Designing a minibinder for a sponge GST-type protein

This site asks a binder to satisfy several kinds of chemistry at once. It is built from helices and neighboring loops, and it mixes acidic side chains, small polar groups and scattered hydrophobic patches. A binder has to cover the greasy parts while giving the polar groups partners to replace the water it displaces. The target is a GST N-terminal domain-containing protein from Demospongiae. All structures and binding outcomes here are computed, not measured.

Target sequence: MALKREYKFYVKASPDGRGLGDCPFTHRANIGLKAKGVTDVSLVLIDLSNKPEWYKKLNPAGSVPALQYDDEIITDSYKILEYLDETYPEPPLNPPNNKEAEEATGQIFGAFSAWIKNTDDSKDSELKEAFEAELEKINNYMGRHSWSMLCSDSWSFADCVLAPRLYHIQTVAEDFKGYTRLNEYYNLKQYMDTVFLSEEFVSTCYPREYILKGWAKYRK

Starting binder: MSDEEFIKKIKELEEALKEVEEALKRGDEEALEEILKALRRAHIEALRVEKIMYRENGEPSEEGEKLIEELFEKIKKAVIEVYEKKKKS

A model of the two together, with the target as the first chain:
């Protein structure tokens, strides 16, 4: 029997305060909500540059996302996914091969961040190569299977984590570095075409310009 | 699967896609959700057919490669059009 609950979902506000901001952790949990068909969700926009005192009382860390129902609050995006999968078993988000998918894809965002945040010109090539090694690893993982997504033809925890990260990576790499070679990784390109055009991703997305603004302090 | 079977399956998917594309042109707002489901199913099947071909026979012929690339682009354009129509309604 499916549990019916009314949720408040606390999320990063966009720069103009009127919609979803560019938080990949919020996006991860939001895809989970959408994939589970949870519809009684009220978005509460939090201005992270000027957090309300009432929010700090509710969530002392002041972090987003947070999911609230009844007297409970969950303040970790991955724990929100686990809560959703446990509470709403169908469709499942955590198949047995999810851990393998997470291990194959888990290093890409850190490698990308290290390359983008680097201020030492002599290290740029080394960090770019480390990032490209992770792209190759992901592309090879995707090529070993006939699935449209990481674990099956359906969303998994690994997809919820990876898809927002790839959206940030593609946006920032192209704008900041002129890097368009993601499309040369054929299986990754097909994956991005699949997930970026999915209903779960599109209905929970935000403009690329918000991403660029959020990363702007690392632009050289 | 042989290159001839690969090409045949792609052409079958293209034919099915024509009916979906015509439904999309008619602009039936009530059909948009079913159109999107059909496009996703076609995309998944195209990916499956392509990966089976590569695994069993290696690279398709130039004709096969061109046809599958065109099929993927047609599906992508149709999905974008569905979302544009949903946004306007």
């Amino acid at each position: 029997m499916a549990l019916k609950r009314e949720y408040k979902f606390y999320v990063k506000a966009s720069p103009d305060g009127r919609g979803l901001g560019d938080c990949p952790f919020t996006h991860r949990a939001n895809i989970g909500l959408k994939a589970k068909g949870v519809t009684d969700v009220s978005l509460v926009l939090i201005d992270l540059s000027n957090k309300p005192e009432w929010y700090k009382k509710l969530n002392p860390a002041g972090s987003v996302p947070a999911l609230q129902y009844d007297d409970e609050i969950i303040t970790d995006s991955y724990k929100i996914l686990e809560y959703l999968d446990e509470t709403y078993p169908e469709p499942p988000l955590n198949p047995p091969n999810n851990k393998e998918a997470e291990e194959a894809t888990g290093q890409i965002f850190g490698a990308f961040s290290a390359w983008i945040k680097n201020t030492d010109d002599s290290k740029d090539s080394e960090l770019k190569e480390a990032f490209e090694a992770e792209l190759e690893k992901i592309n090879n993982y995707m090529g070993r299977h006939s699935w449209s997504m990481l674990c099956s033809d359906s969303w998994s925890f690994a997809d919820c984590v990876l898809a927002p990260r790839l959206y940030h990576i593609q946006t920032v790499a192209e704008d900041f570095k002129g890097y368009t070679r993601l499309n040369e990784y054929y299986n990754l390109k097909q994956y991005m075409d699949t997930v970026f055009l999915s209903e779960e991703f599109v209905s929970t997305c935000y403009p690329r310009e918000y991403i660029l603004k959020g990363w702007a302090k690392y632009r050289k | 699967m042989s290159d001839e079977e690969f090409i045949k399956k792609i052409k079958e998917l293209e034919e099915a896609l024509k009916e979906v594309e015509e439904a999309l042109k008619r602009g039936d707002e009530e059909a948009l959700e079913e159109i999107l489901k059909a496009l996703r199913r076609a995309h998944i099947e195209a990916l499956r057919v392509e990966k089976i071909m590569y695994r069993e026979n290696g690279e398709p012929s130039e004709e096969g490669e061109k046809l599958i690339e065109e099929l993927f682009e047609k599906i992508k354009k149709a999905v974008i059009e569905v979302y544009e129509k949903k946004k306007k309604s």

The binder, 89 residues long, meets the target with its second and third helices. Helix 2 crosses the target's H145 to D153 loop region and reaches Y186 and Q190, while helix 3 follows the target from Q190 to V202. Each round makes a substitution in the parent, meaning the best design so far, and is judged against it.

Round 1 changes R to Y at position 48 in helix 2, where the arginine forms a salt bridge with the target's D153. In silico, affinity falls far below the parent's. The variant cannot be placed reliably on the target, so its contacts are unknown. Losing a positive charge beside an aspartate, and adding a rigid ring, are plausible causes.

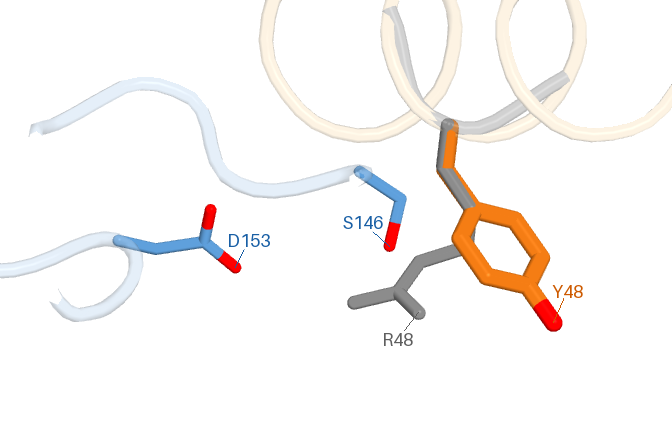
R to Y at position 48, overlaid on the parent's pose near the target's S146 and D153, with the old side chain gray, the new one orange and target residues blue. The close-ups each come from a single predicted structure, whose polar contacts are dashed; some don't hold up in repeat predictions, and the text doesn't count them.

Round 2 changes R to I at position 55, a helix 2 residue with no stable target contact. The variant seems, in the model, to bind more strongly, and it becomes the parent. Isoleucine makes no stable contact either, so the contacts do not explain the gain.

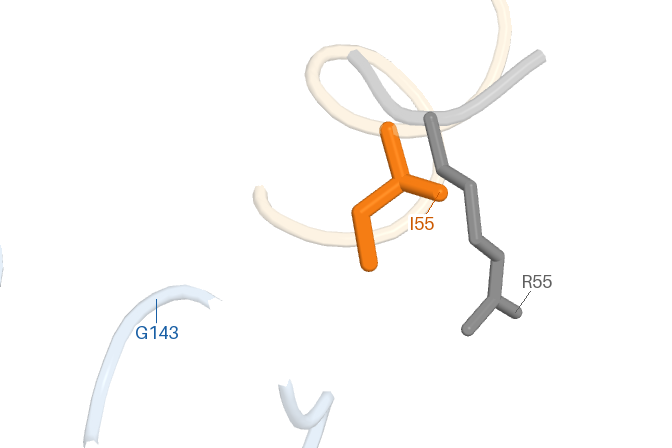
R to I at position 55, near the target's G143.

Round 3 changes E to Y at position 50 in helix 2. The glutamate lies against the target's Y186 and hydrogen bonds to it. The substitution makes the binder stickier in the prediction and is carried forward. Y50 gives up the hydrogen bond but stays against Y186, probably offering that ring a broader, better matched surface. The binder's I52 and I55 now touch the target's S146 and H145. Its R40 trades a hydrogen bond to the D153 backbone for a salt bridge with E200, and its H43 loses a hydrogen bond to T194.

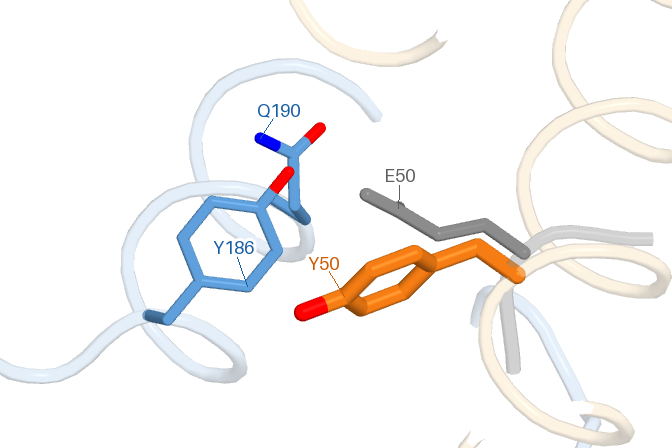
E to Y at position 50, with the target's Y186 and Q190.

Round 4 changes R to K at position 48, where the arginine in this parent only grazes the target's S146. The substitution is expected to lower affinity. Lysine does form a salt bridge with the target's D153, but the binder's L36 loses contact with E199, and its R40 loses the bridge to E200. Charge alone is evidently not enough, and arginine's reach or flat guanidinium group may also matter.

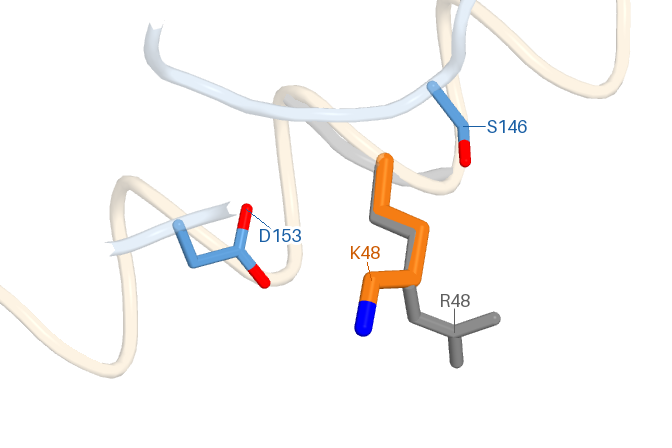
R to K at position 48, with the target's S146 and D153.

Round 5 changes K to R at position 37, a helix 2 residue without a lasting target contact. Should the binder carry it, predicted affinity holds about steady, and the parent stays. Arginine keeps the charge and also finds no partner. The binder's I52 loses its contact with the target's S146, at little apparent cost.

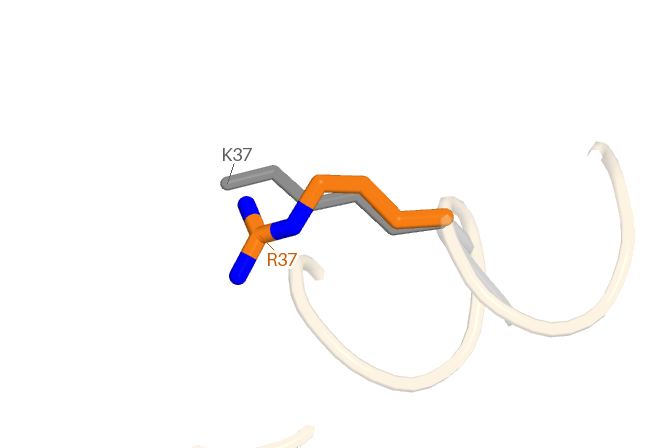
K to R at position 37, with no target residue close enough to draw.

Round 6 changes E to S at position 30, also in helix 2 and clear of the target. Computed affinity is on par with the parent's, and the substitution is not kept. Serine makes no contact either, which suggests that this charge has little role in recognition.

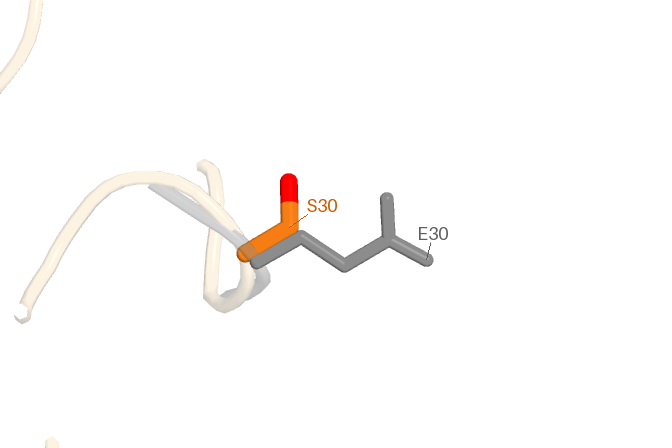
E to S at position 30, with no target residue close enough to draw.

Round 7 changes Y to S at position 83 in helix 3. The tyrosine rests against the target's L197 and V202 and hydrogen bonds to the backbone of L197 and E199. The variant is predicted to bind far less strongly. Serine holds none of these contacts, and the binder's R40 shifts toward the target's L197 to E199 stretch without compensating. Serine has a hydroxyl too, but presumably needs the ring to deliver it and to cover the hydrophobic patch.

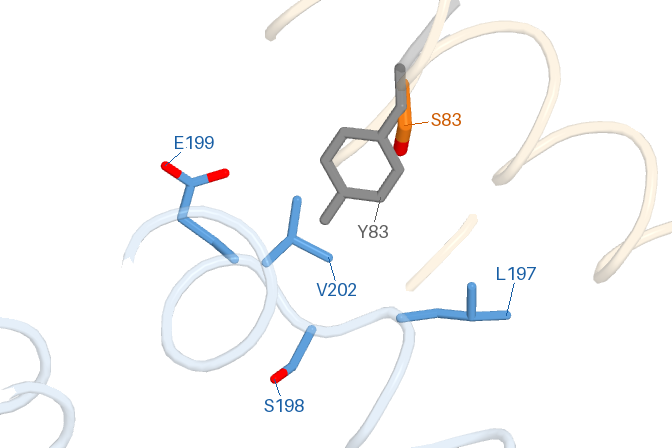
Y to S at position 83, with the target's L197, S198, E199 and V202.

Round 8 changes I to F at position 44, where helix 2 sits against the target's D153. In the model, this makes the binder much less sticky. No dependable binding arrangement emerges. The larger, rigid phenyl ring may simply not fit the space that isoleucine fills.

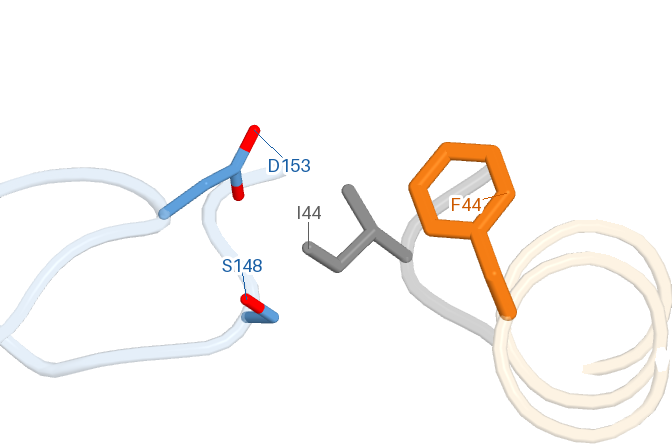
I to F at position 44, with the target's S148 and D153.

Round 9 changes I to Q at position 55, where the isoleucine now leans on the target's H145. The substitution is expected to lower affinity sharply. Glutamine hydrogen bonds to the target's G143 backbone instead, and the binder's L36 and I52 lose their contacts. Since isoleucine outperforms both arginine and glutamine, a compact nonpolar side chain probably suits this loop edge better than a flexible polar one.

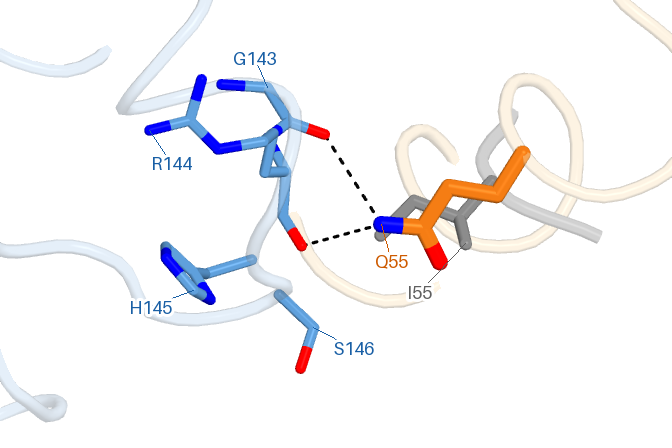
I to Q at position 55, with the target's G143, R144, H145 and S146.

Round 10 changes K to S at position 51 in helix 2. The lysine lies along the target's S146 and hydrogen bonds to the backbone of M142, H145 and W147. With serine here, predicted affinity drops steeply. The model finds no trustworthy placement. Lysine's ammonium group is well suited to a cluster of backbone carbonyls, and serine is probably too short to reach them.

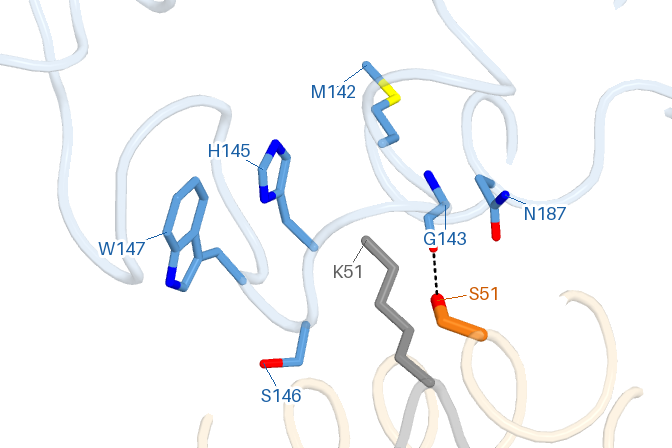
K to S at position 51, with the target's M142, H145, S146 and W147.

Round 11 changes E to L at position 69 in helix 3, where the glutamate just brushes the target's Y186. In silico, affinity declines relative to the parent. Leucine makes fuller contact with Y186, so added nonpolar contact does not by itself help here, and the contacts leave the loss unexplained.

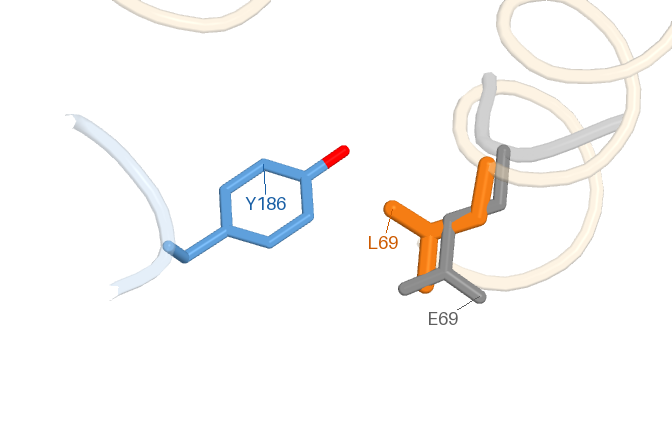
E to L at position 69, with the target's Y186.

Round 12 changes K to L at position 51, again replacing the lysine that bonds to the target's backbone around H145. The variant appears, by computation, to bind far more weakly. Its position on the target is uncertain. Leucine keeps hydrocarbon bulk but its side chain cannot donate hydrogen bonds. Together with the serine result, this suggests a need for both length and a charged, donating tip.

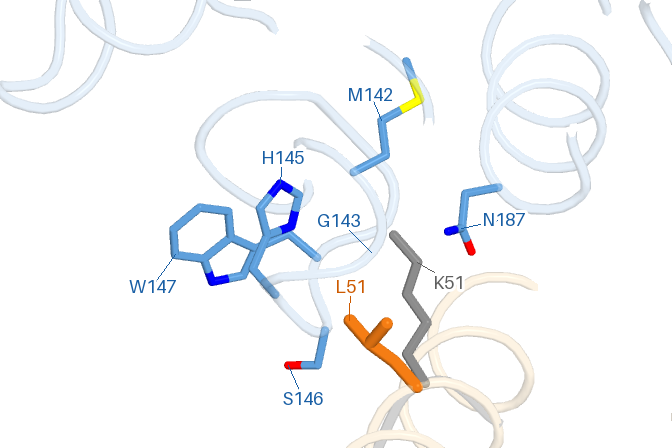
K to L at position 51, overlaid on the parent's pose near the target's M142, H145, S146 and W147.

Round 13 changes Y to N at position 50, where the tyrosine lies against the target's Y186. The substitution leaves the binder much less sticky in the prediction. Asparagine scarcely reaches Y186, and the binder shifts, bringing its P60 against that ring and rearranging its contacts around the target's E199. The large side chain at position 50 may help set the binder's orientation.

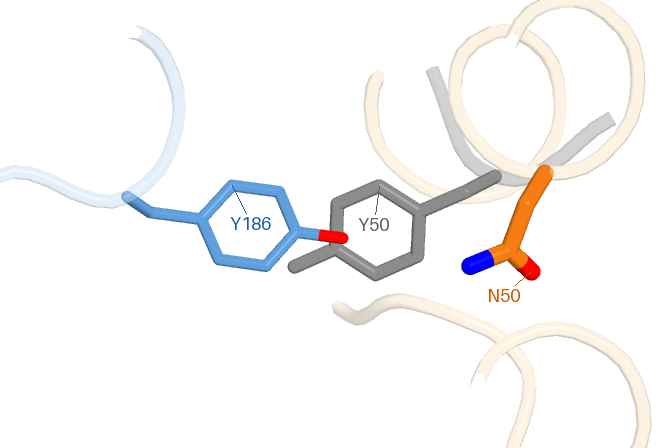
Y to N at position 50, with the target's Y186.

Round 14 changes Y to L at position 50, replacing the same partner of the target's Y186. This is expected to lower affinity greatly. Leucine still contacts Y186, but the binder's I52, I55 and Y83 lose their contacts with S146, H145 and L197, respectively. Tyrosine surpasses glutamate, asparagine and leucine here, so its size and flat shape likely count for more than hydrophobicity alone.

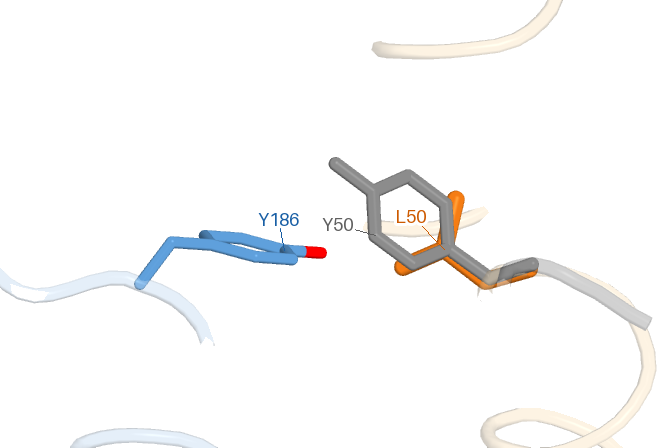
Y to L at position 50, with the target's Y186.

Round 15 changes E to Y at position 69, the glutamate at the fringe of the target's Y186. Should the binder carry it, predicted affinity rises, and this variant becomes the parent. Y69 settles against Y186, and the binder's I80 gains contact with L197. Its R40 loses the bridge to E200, and its E73 comes near the like-charged D193. Because leucine also contacts Y186 yet fares worse than glutamate, the benefit probably comes from tyrosine's ring or polar tip.

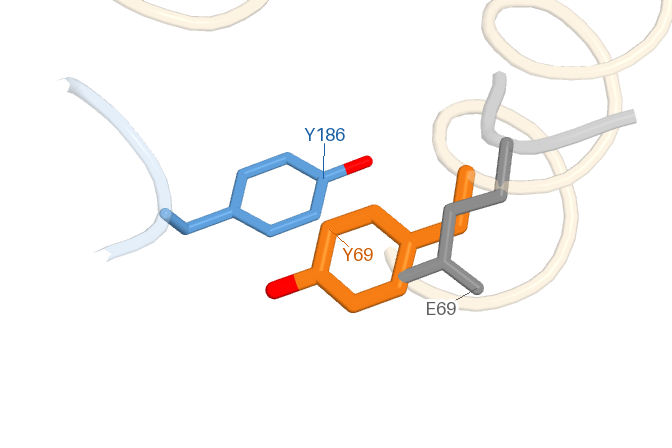
E to Y at position 69, with the target's Y186.

The best design combines R to I at position 55, E to Y at position 50 and E to Y at position 69. It is predicted to bind far better than the start, with a confidently modelled interface.

Final binder: MSDEEFIKKIKELEEALKEVEEALKRGDEEALEEILKALRRAHIEALRVYKIMYIENGEPSEEGEKLIYELFEKIKKAVIEVYEKKKKS

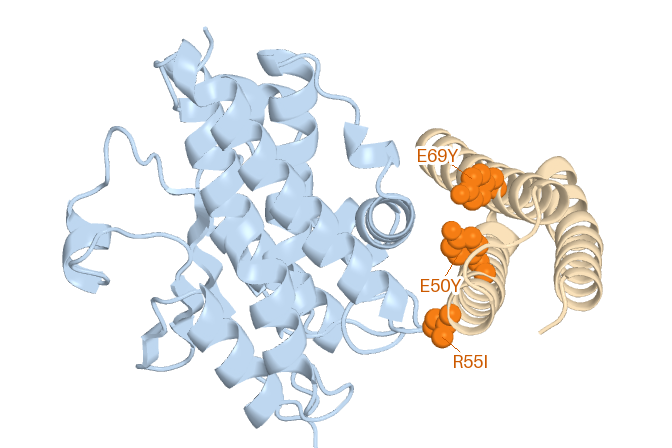
The whole final complex, with the target pale blue, the binder pale orange and side chains that differ from the start as orange spheres.

The predictions favor tyrosines at binder positions 50 and 69 against the target's Y186, and another at 83, covering L197 and V202 while bonding to the nearby backbone. Along the target's loops, they favor lysine at 51 for the backbone around M142 and W147, a compact hydrophobe at 55 against H145, and isoleucine at 44 and arginine at 48 beside D153. The binder's L47 and F72 contact Q190, and its K76 and K86 pair with D193 and E199, but these positions are untested. Positions 30 and 37 tolerate the substitutions tried.

The predictions disfavor aromatic replacements at 44 and 48, lysine at 48, leucine in place of a tyrosine facing Y186, smaller side chains at 50, 51 and 83, and flexible polar ones at 55. A new hydrogen bond or salt bridge is not enough to justify a substitution, since either can appear while contacts elsewhere are lost and predicted affinity falls.